The target is a winged helix DNA-binding protein from Actinomycetota.

Target sequence: MGPLDAPTRDWAAELGLPADVGILARLVRLQLLLQRVLDDIAGTAGVSAADYLVLAVVRRSPDQRATPGRICEILDRTSGGMSLALDRLEKAGWLRRSADPDDRRRVVVELTPEGLAVATRVNADLHAWEESLGLSDAQQRTTARVVDQLLAAFESTAAGPAPA

Starting minibinder sequence: PAYSPEDRELVKRRLLDAYRFFSSRDDEISQFFAGQIARDIAAIEAGGVDDEEMERIEEFAFQARLFALLADA

Modelled complex:
């Protein structure tokens, strides 16, 4: 695992945005940097970041089982795109699809032992990366509180992406 | 095919939302995105886009909407 390229790049300037655009530009920049970290770390386990996120959602779901529709909702993916991802992950031997025993019309997705191992390994490596940031316990608590406030604010809005 | 007609329409609507933002601006970056989005919409409407290409277009539509949110300062 190599380090991320130095975050010396000013993505807002490269996109032609004002240097001080408030919280939105910072959040998008953080998302872009996190995407790079996810790609690097998941790649060491032989999985794309996008396919890792499917495994991660299932791993964190109640009883480590989820329907494809629920995974689509969480990851904002079409059913077609999800079907392709599930096909890849099933072929890799990392998850399986089966009929829900309580409703045979429903498909459930669960991790195989190998898929759980991959998801757990990538998750552990992401936590190690997070620890490498050097945040104190106080900084972590403050950051989590601020992020929780932002999540609550975003989830309370009805707005999807808006045209300008 | 994995991408149903409903999925294709959803991806096209996401592209159209991003297109409206970028096409209204005259800077070169916005015009580049508007051009690429228009080509993707046309390809979907022509019916020649397979599942692998639809998956790439869906990801592009997501990224285009993210950049539109960033640029809407």
């Amino acid at each position: 695992m190599g380090p991320l390229d130095a975050p010396t790049r000013d993505w807002a300037a490269e996109l032609g945005l004002p240097a001080d655009v408030g919280i939105l530009a910072r959040l998008v920049r953080l998302q872009l940097l996190l995407q790079r970290v996810l790609d690097d770390i998941a790649g060491t386990a032989g999985v794309s970041a996008a396919d890792y996120l499917v495994l991660a959602v299932v791993r964190r779901s109640p009883d480590q089982r989820a329907t494809p529709g629920r995974i689509c909702e969480i990851l904002d993916r079409t059913s077609g795109g999800m079907s392709l991802a599930l096909d890849r992950l099933e072929k890799a031997g990392w998850l399986r699809r089966s009929a829900d025993p309580d409703d045979r019309r429903r498909v459930v997705v669960e991790l195989t032992p190998e898929g759980l191992a991959v998801a757990t390994r990538v998750n552990a490596d992401l936590h190690a990366w997070e620890e490498s940031l050097g945040l104190s316990d106080a900084q972590q608590r403050t950051t989590a509180r601020v992020v929780d406030q932002l999540l609550a604010a975003f989830e309370s809005t009805a707005a999807g992406p808006a045209p300008a | 095919p994995a991408y149903s007609p409903e999925d294709r329409e959803l991806v096209k609507r996401r592209l159209l939302d991003a297109y409206r933002f970028f096409s209204s601006r005259d800077d070169e970056i916005s015009q580049f995105f508007a051009g690429q989005i228009a080509r993707d919409i046309a390809a979907i409407e022509a019916g020649g886009v397979d599942d692998e290409e639809m998956e790439r277009i869906e990801e592009f539509a997501f990224q285009a909407r993210l950049f539109a949110l960033l640029a809407d300062a």

All structures and binding effects described here are computed, not measured.

## Mutant 1

The binder receives R20->F in helix 1 and D51->S and F67->E in helix 3. R20 has no stable target contact, D51 rests against target L84, and F67 grazes target L32. Relative to the starting design, the mutant is predicted to be a much poorer binder. No reliable pose emerges, so contacts cannot explain the loss.

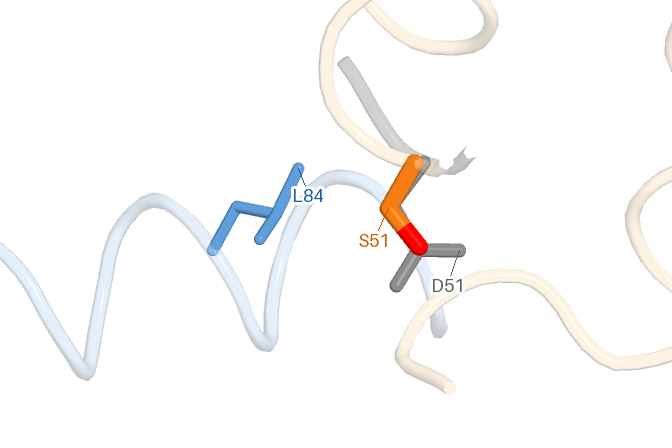
Binder edit D51->S beside target L84, with the old side chain gray, the new one orange and the target blue. Each close-up shows one of several predicted models, with close polar atoms joined by dashes; the text counts only contacts that most of the models share.

## Mutant 2

A2->K changes a binder loop residue touching target G80 and L84, and E59->L changes a helix 3 residue with no regular partner. The pair is likely an improvement and is carried forward. K2 keeps both contacts and adds a hydrogen bond to target S83 and a salt bridge to D87. L59 lies against target A50 and R77, where leucine may suit the methyl group and the arginine's aliphatic stem. Neither edit is tested alone.

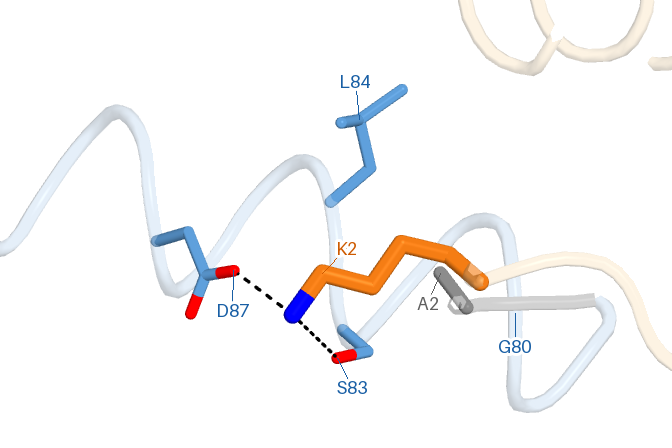
Binder edit A2->K with target G80, S83, L84 and D87.

## Mutant 3

K2->R and Y3->F alter the binder's N-terminal loop, which meets target G80, G81, S83, L84 and D87. A71->E replaces a helix 3 residue brushing target L17 and L24. Grafting these onto the best design so far leaves its predicted grip about the same, and they are not kept. R2 and F3 reproduce the earlier contacts, suggesting that the tyrosine hydroxyl is dispensable, while E71 finds no lasting partner.

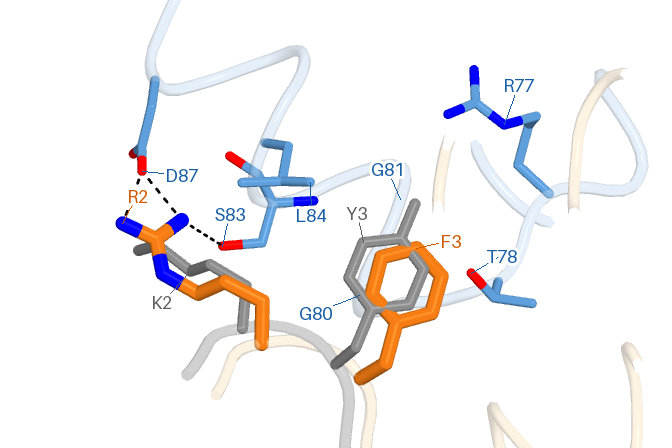
Binder edits K2->R and Y3->F near target G80, G81, S83, L84 and D87.

## Mutant 4

E58->Q and L66->T both fall in binder helix 3. E58 forms a salt bridge with target R77 and hydrogen bonds with T78, while L66 touches target Q31. Compared with the best design so far, the mutant is expected to bind far more poorly. It cannot be placed on the target with confidence. Loss of the charge facing target R77 is a plausible cause, although the smaller, more polar threonine may contribute.

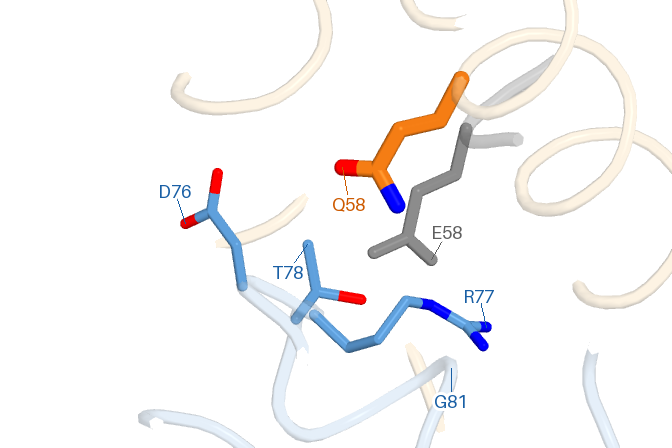
Binder edit E58->Q, overlaid on the earlier pose, with target D76, R77, T78 and G81.

## Mutant 5

In binder helix 3, F62->Q replaces a ring that skims target D76, and L70->W replaces a leucine lying against target V28 and F154. The edits are a predicted gain, and both are retained. The binder shifts, with Q62 hydrogen bonding to the backbone of target L75 and D76 and W70 meeting target L27 and F154. An amide probably suits this exposed backbone better than a phenyl ring does, though its share of the gain is unresolved.

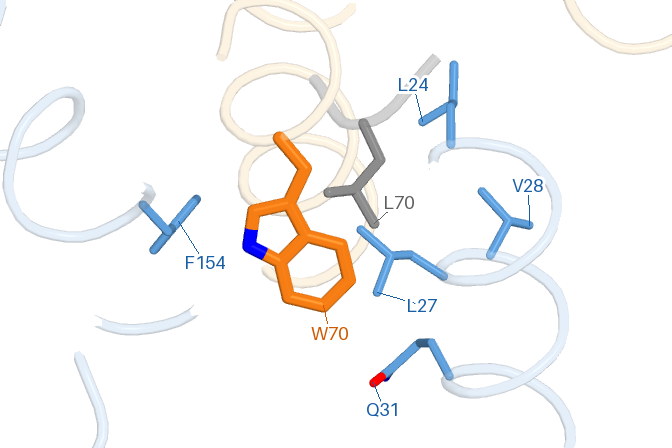
Binder edit L70->W among target L24, L27, V28, Q31 and F154.

## Mutant 6

Binder helix 3 receives E55->W and F67->A. E55 pairs with target R77 and R88, touches L84 and sits near the like-charged target D51, while F67 covers target L24 and V28. Adding these edits greatly loosens the modelled grip. W55 reaches target A50 and L84 but forms no salt bridges, A67 disengages, and binder E58 loses its bridge to target R77. Lost charge pairing and lost nonpolar surface may both matter.

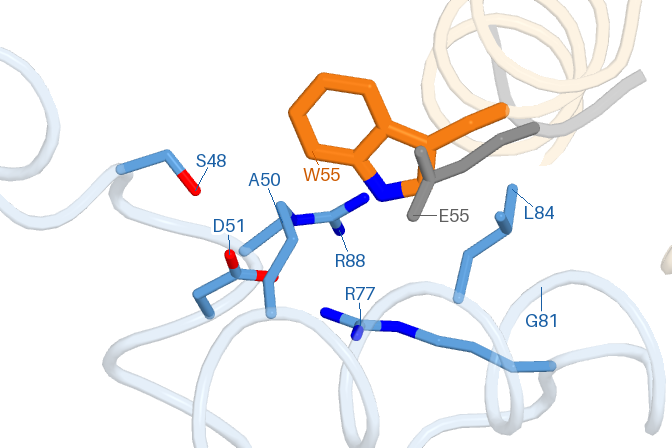
Binder edit E55->W with target A50, D51, R77, L84 and R88.

## Mutant 7

Y3->W enlarges a binder loop residue lying over target G80 and G81, and A71->L enlarges a helix 3 residue touching target L24. Against the best design so far, the result is a far poorer predicted binder. With no dependable pose, crowding by either larger side chain remains a conjecture.

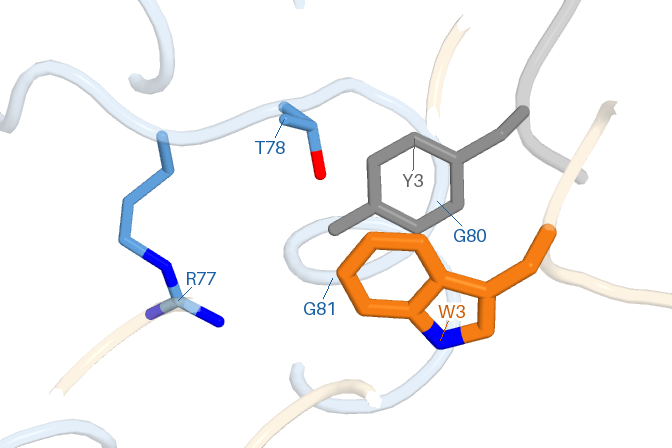
Binder edit Y3->W with target R77, T78, G80 and G81.

## Mutant 8

Q63->H and R65->H alter binder helix 3, where Q63 hydrogen bonds to target Q35 and R65 pairs with target D76. The combination is likely a wash and is not kept. H63 bonds to target Q31 and Q35, binder W70 gains target L24, and H65 loses contact. The gains may offset the missing salt bridge, or neither position may matter much.

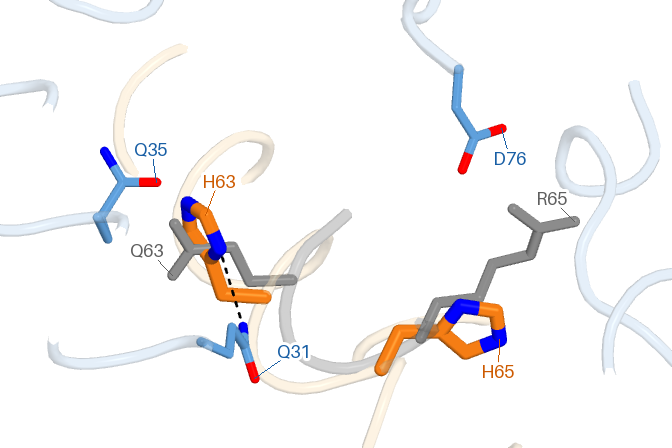
Binder edits Q63->H and R65->H with target Q31, Q35 and D76.

## Mutant 9

R14->Q replaces a binder helix 1 arginine that holds target D76 by a salt bridge and a backbone hydrogen bond. L59->Y replaces the leucine against target A50 and R77. Grafting both onto the best design so far sharply weakens its computed grip. The pose moves, Q14 disengages and Y59 bonds to target Q35. Binder E58 also loses target R77, and binder Q62 loses target L75, suggesting a broad disruption along this target loop.

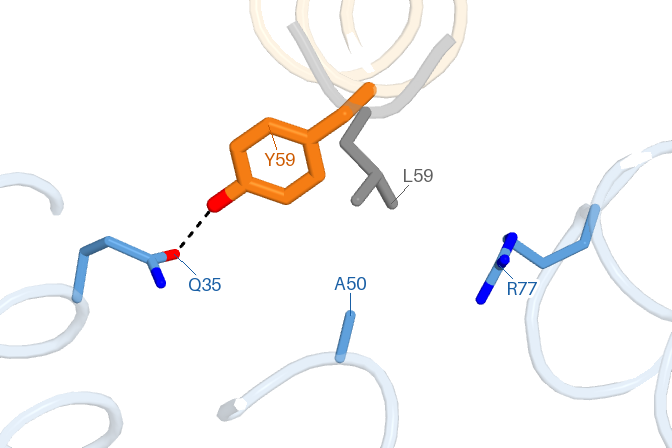
Binder edit L59->Y with target Q35, A50 and R77.

## Mutant 10

D7->T changes a binder helix 1 residue that touches target T78 and hydrogen bonds to S79 and the G80 backbone. Q62->A removes the amide bonded to target L75 and D76. Relative to the best design so far, these edits make a much weaker predicted binder. No trustworthy pose results, but the shorter-reaching side chains probably cannot sustain those hydrogen bonds.

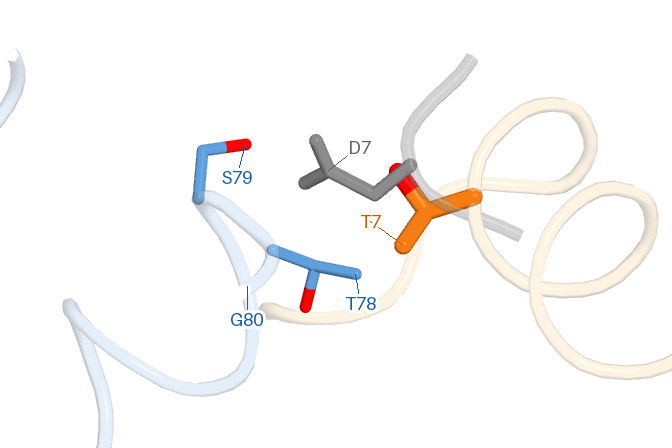
Binder edit D7->T with target T78, S79 and G80.

## Mutant 11

Q63->E and L66->F change binder helix 3 residues that contact target Q35 and F154, respectively. They likely make little difference and are set aside. In a shifted pose, E63 only grazes target Q35 and F66 meets target Q31. Binder I29 gains target E14 and L15, F67 gains target W11, and W70 loses target L27. This end of the interface seems able to trade one set of contacts for another.

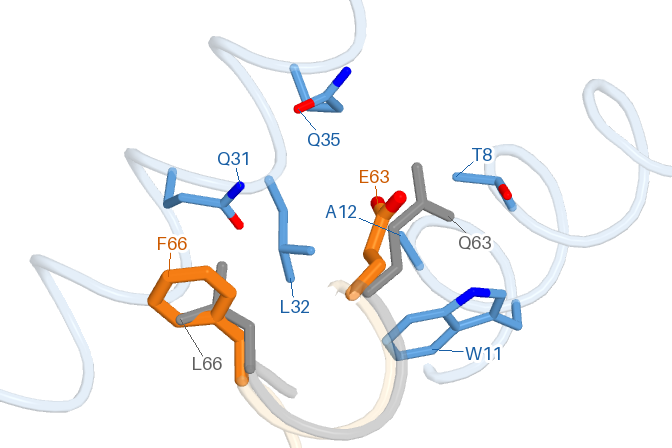
Binder edits Q63->E and L66->F near target W11, Q31, L32 and Q35, with the old binder overlaid on the new pose.

## Mutant 12

The binder receives K2->S, R13->E and L59->F. K2 contacts target G80, L84 and D87, R13 in helix 1 touches target A164, and L59 meets target A50 and R77. Introducing all three is expected to loosen the grip severely. S2 retains only target G80, E13 has no stable contact, and F59 keeps the leucine's partners. A more negative binder or an awkward aromatic fit could be responsible, but the effects cannot be separated.

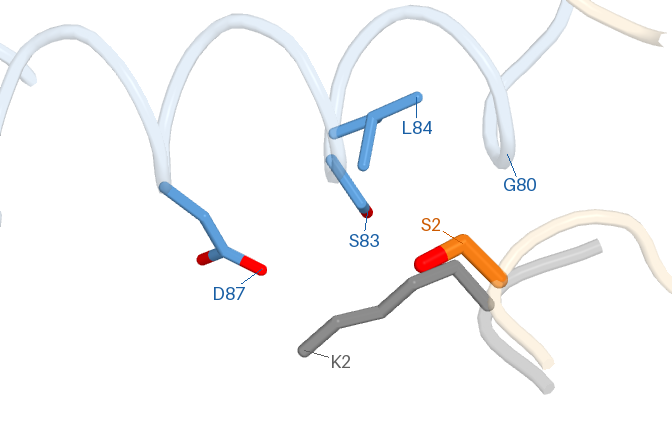
Binder edit K2->S with target G80, S83, L84 and D87.

## Mutant 13

V49->A alters a binder loop residue with no regular target contact, and Q62->E alters the amide bonded to target L75 and D76. The mutant is predicted to be a poorer binder than the best design so far. A49 stays unengaged, while E62 puts a negative charge near target D76 and cannot donate hydrogen bonds, which probably explains the decline. The pose shifts, adding some packing but costing binder R14 its hydrogen bond to target D76.

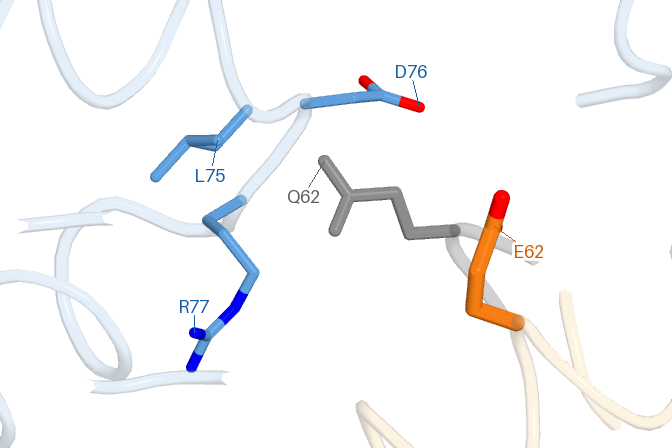
Binder edit Q62->E with target L75, D76 and R77.

## Mutant 14

K2->A and W70->L restore starting residues where binder K2 pairs with target D87 and W70 touches target L27 and F154. The reversion is likely a wash, so K2 and W70 stay. The binder moves, A2 still touches target G80 and L84, Y3 gains target L84, and L70 has no persistent partner. This hints that the earlier gains owe more to binder L59 and Q62.

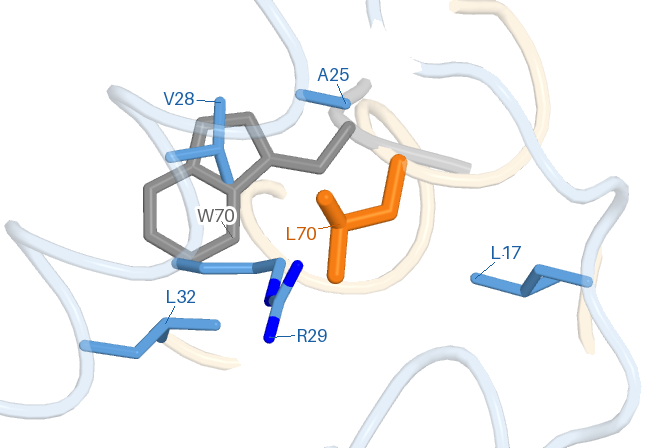
Binder edit W70->L near target L17, A25, V28, R29 and L32, with the old binder overlaid on the new pose.

## Mutant 15

F21->V, I29->A and F67->L lie in binder helices 1, 2 and 3, respectively. Only F67 has consistent contacts, with target L24 and V28. Grafting these onto the best design so far improves its predicted grip, and all are kept. In a new pose, A29 meets target L15, and L67 meets target W11, A12 and L32. Binder F22 gains target L15, and binder F32 and F33 gain target W11, while Q63 and W70 leave their former partners. The smaller side chains may together let helix 2 settle against this nonpolar patch.

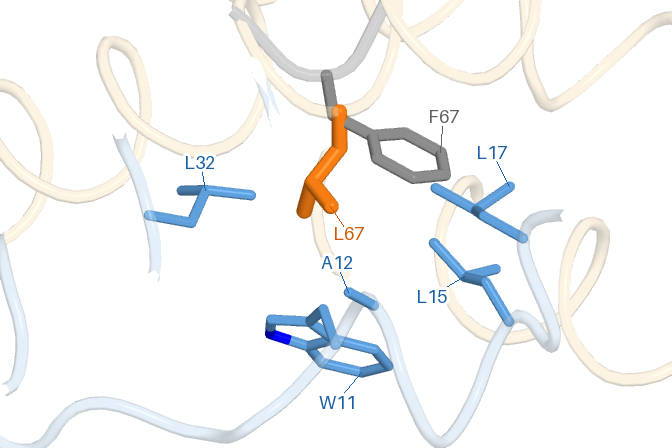
Binder edit F67->L near target W11, A12, L15, L17 and L32, with the old binder overlaid on the new pose.

## Mutant 16

F22->Y adds a hydroxyl to a binder helix 1 ring touching target L15. E55->D shortens the acid that contacts target L84 and R88. Relative to the best design so far, the mutant is modelled as a poorer binder and is dropped. D55 bridges both target R77 and R88, but Y22 disengages, binder Q36 and L67 lose target W11, and L66 loses target L32. Disturbed nonpolar packing is the likelier cause, though neither edit is isolated.

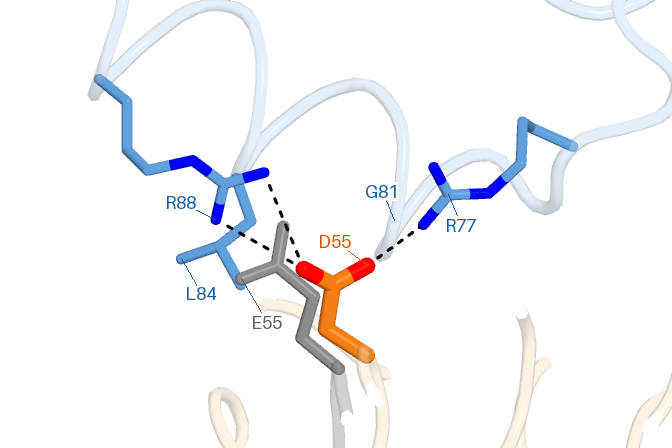
Binder edit E55->D with target R77, G81, L84 and R88.

## What the predictions favor

Mutant 15 is the best design overall and is predicted to bind far better than the start. It carries A2->K, F21->V, I29->A, E59->L, F62->Q, F67->L and L70->W.

Final sequence: PKYSPEDRELVKRRLLDAYRVFSSRDDEASQFFAGQIARDIAAIEAGGVDDEEMERIELFAQQARLLALWADA

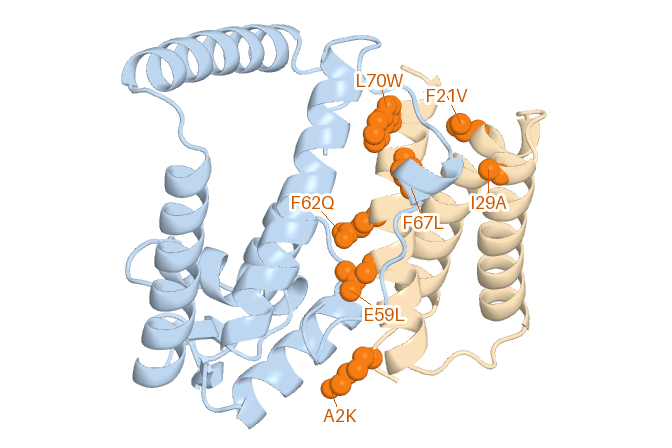
The final complex, with the target pale blue, the binder pale orange and side chains differing from the start as orange spheres.

The predictions favor matched charges and hydrogen bonds along target D76 to R88. Binder acids at 7, 55 and 58 face target S79, R88 and R77, respectively, while binder R14 and a neutral amide at 62 hold target D76. Leucine at 59 suits target A50 and R77, and tyrosine or phenylalanine at 3 covers target G80 and G81. Binder positions 2, 63 and 65 appear more tolerant.

They also favor nonpolar coverage of target W11, L15, V28 and L32, supplied by binder F22, A29, F32, F33, L66, L67 and L69. Binder W70 is well enclosed in the final pose, although leucine does about as well in an earlier design.

The predictions argue against an acid at binder position 62, removing the charges at 7, 14, 55 or 58, larger rings at 3 or 59, tyrosine at 22, and alanine or glutamate at 67. Each of these cautions is an inference from edits made in combination.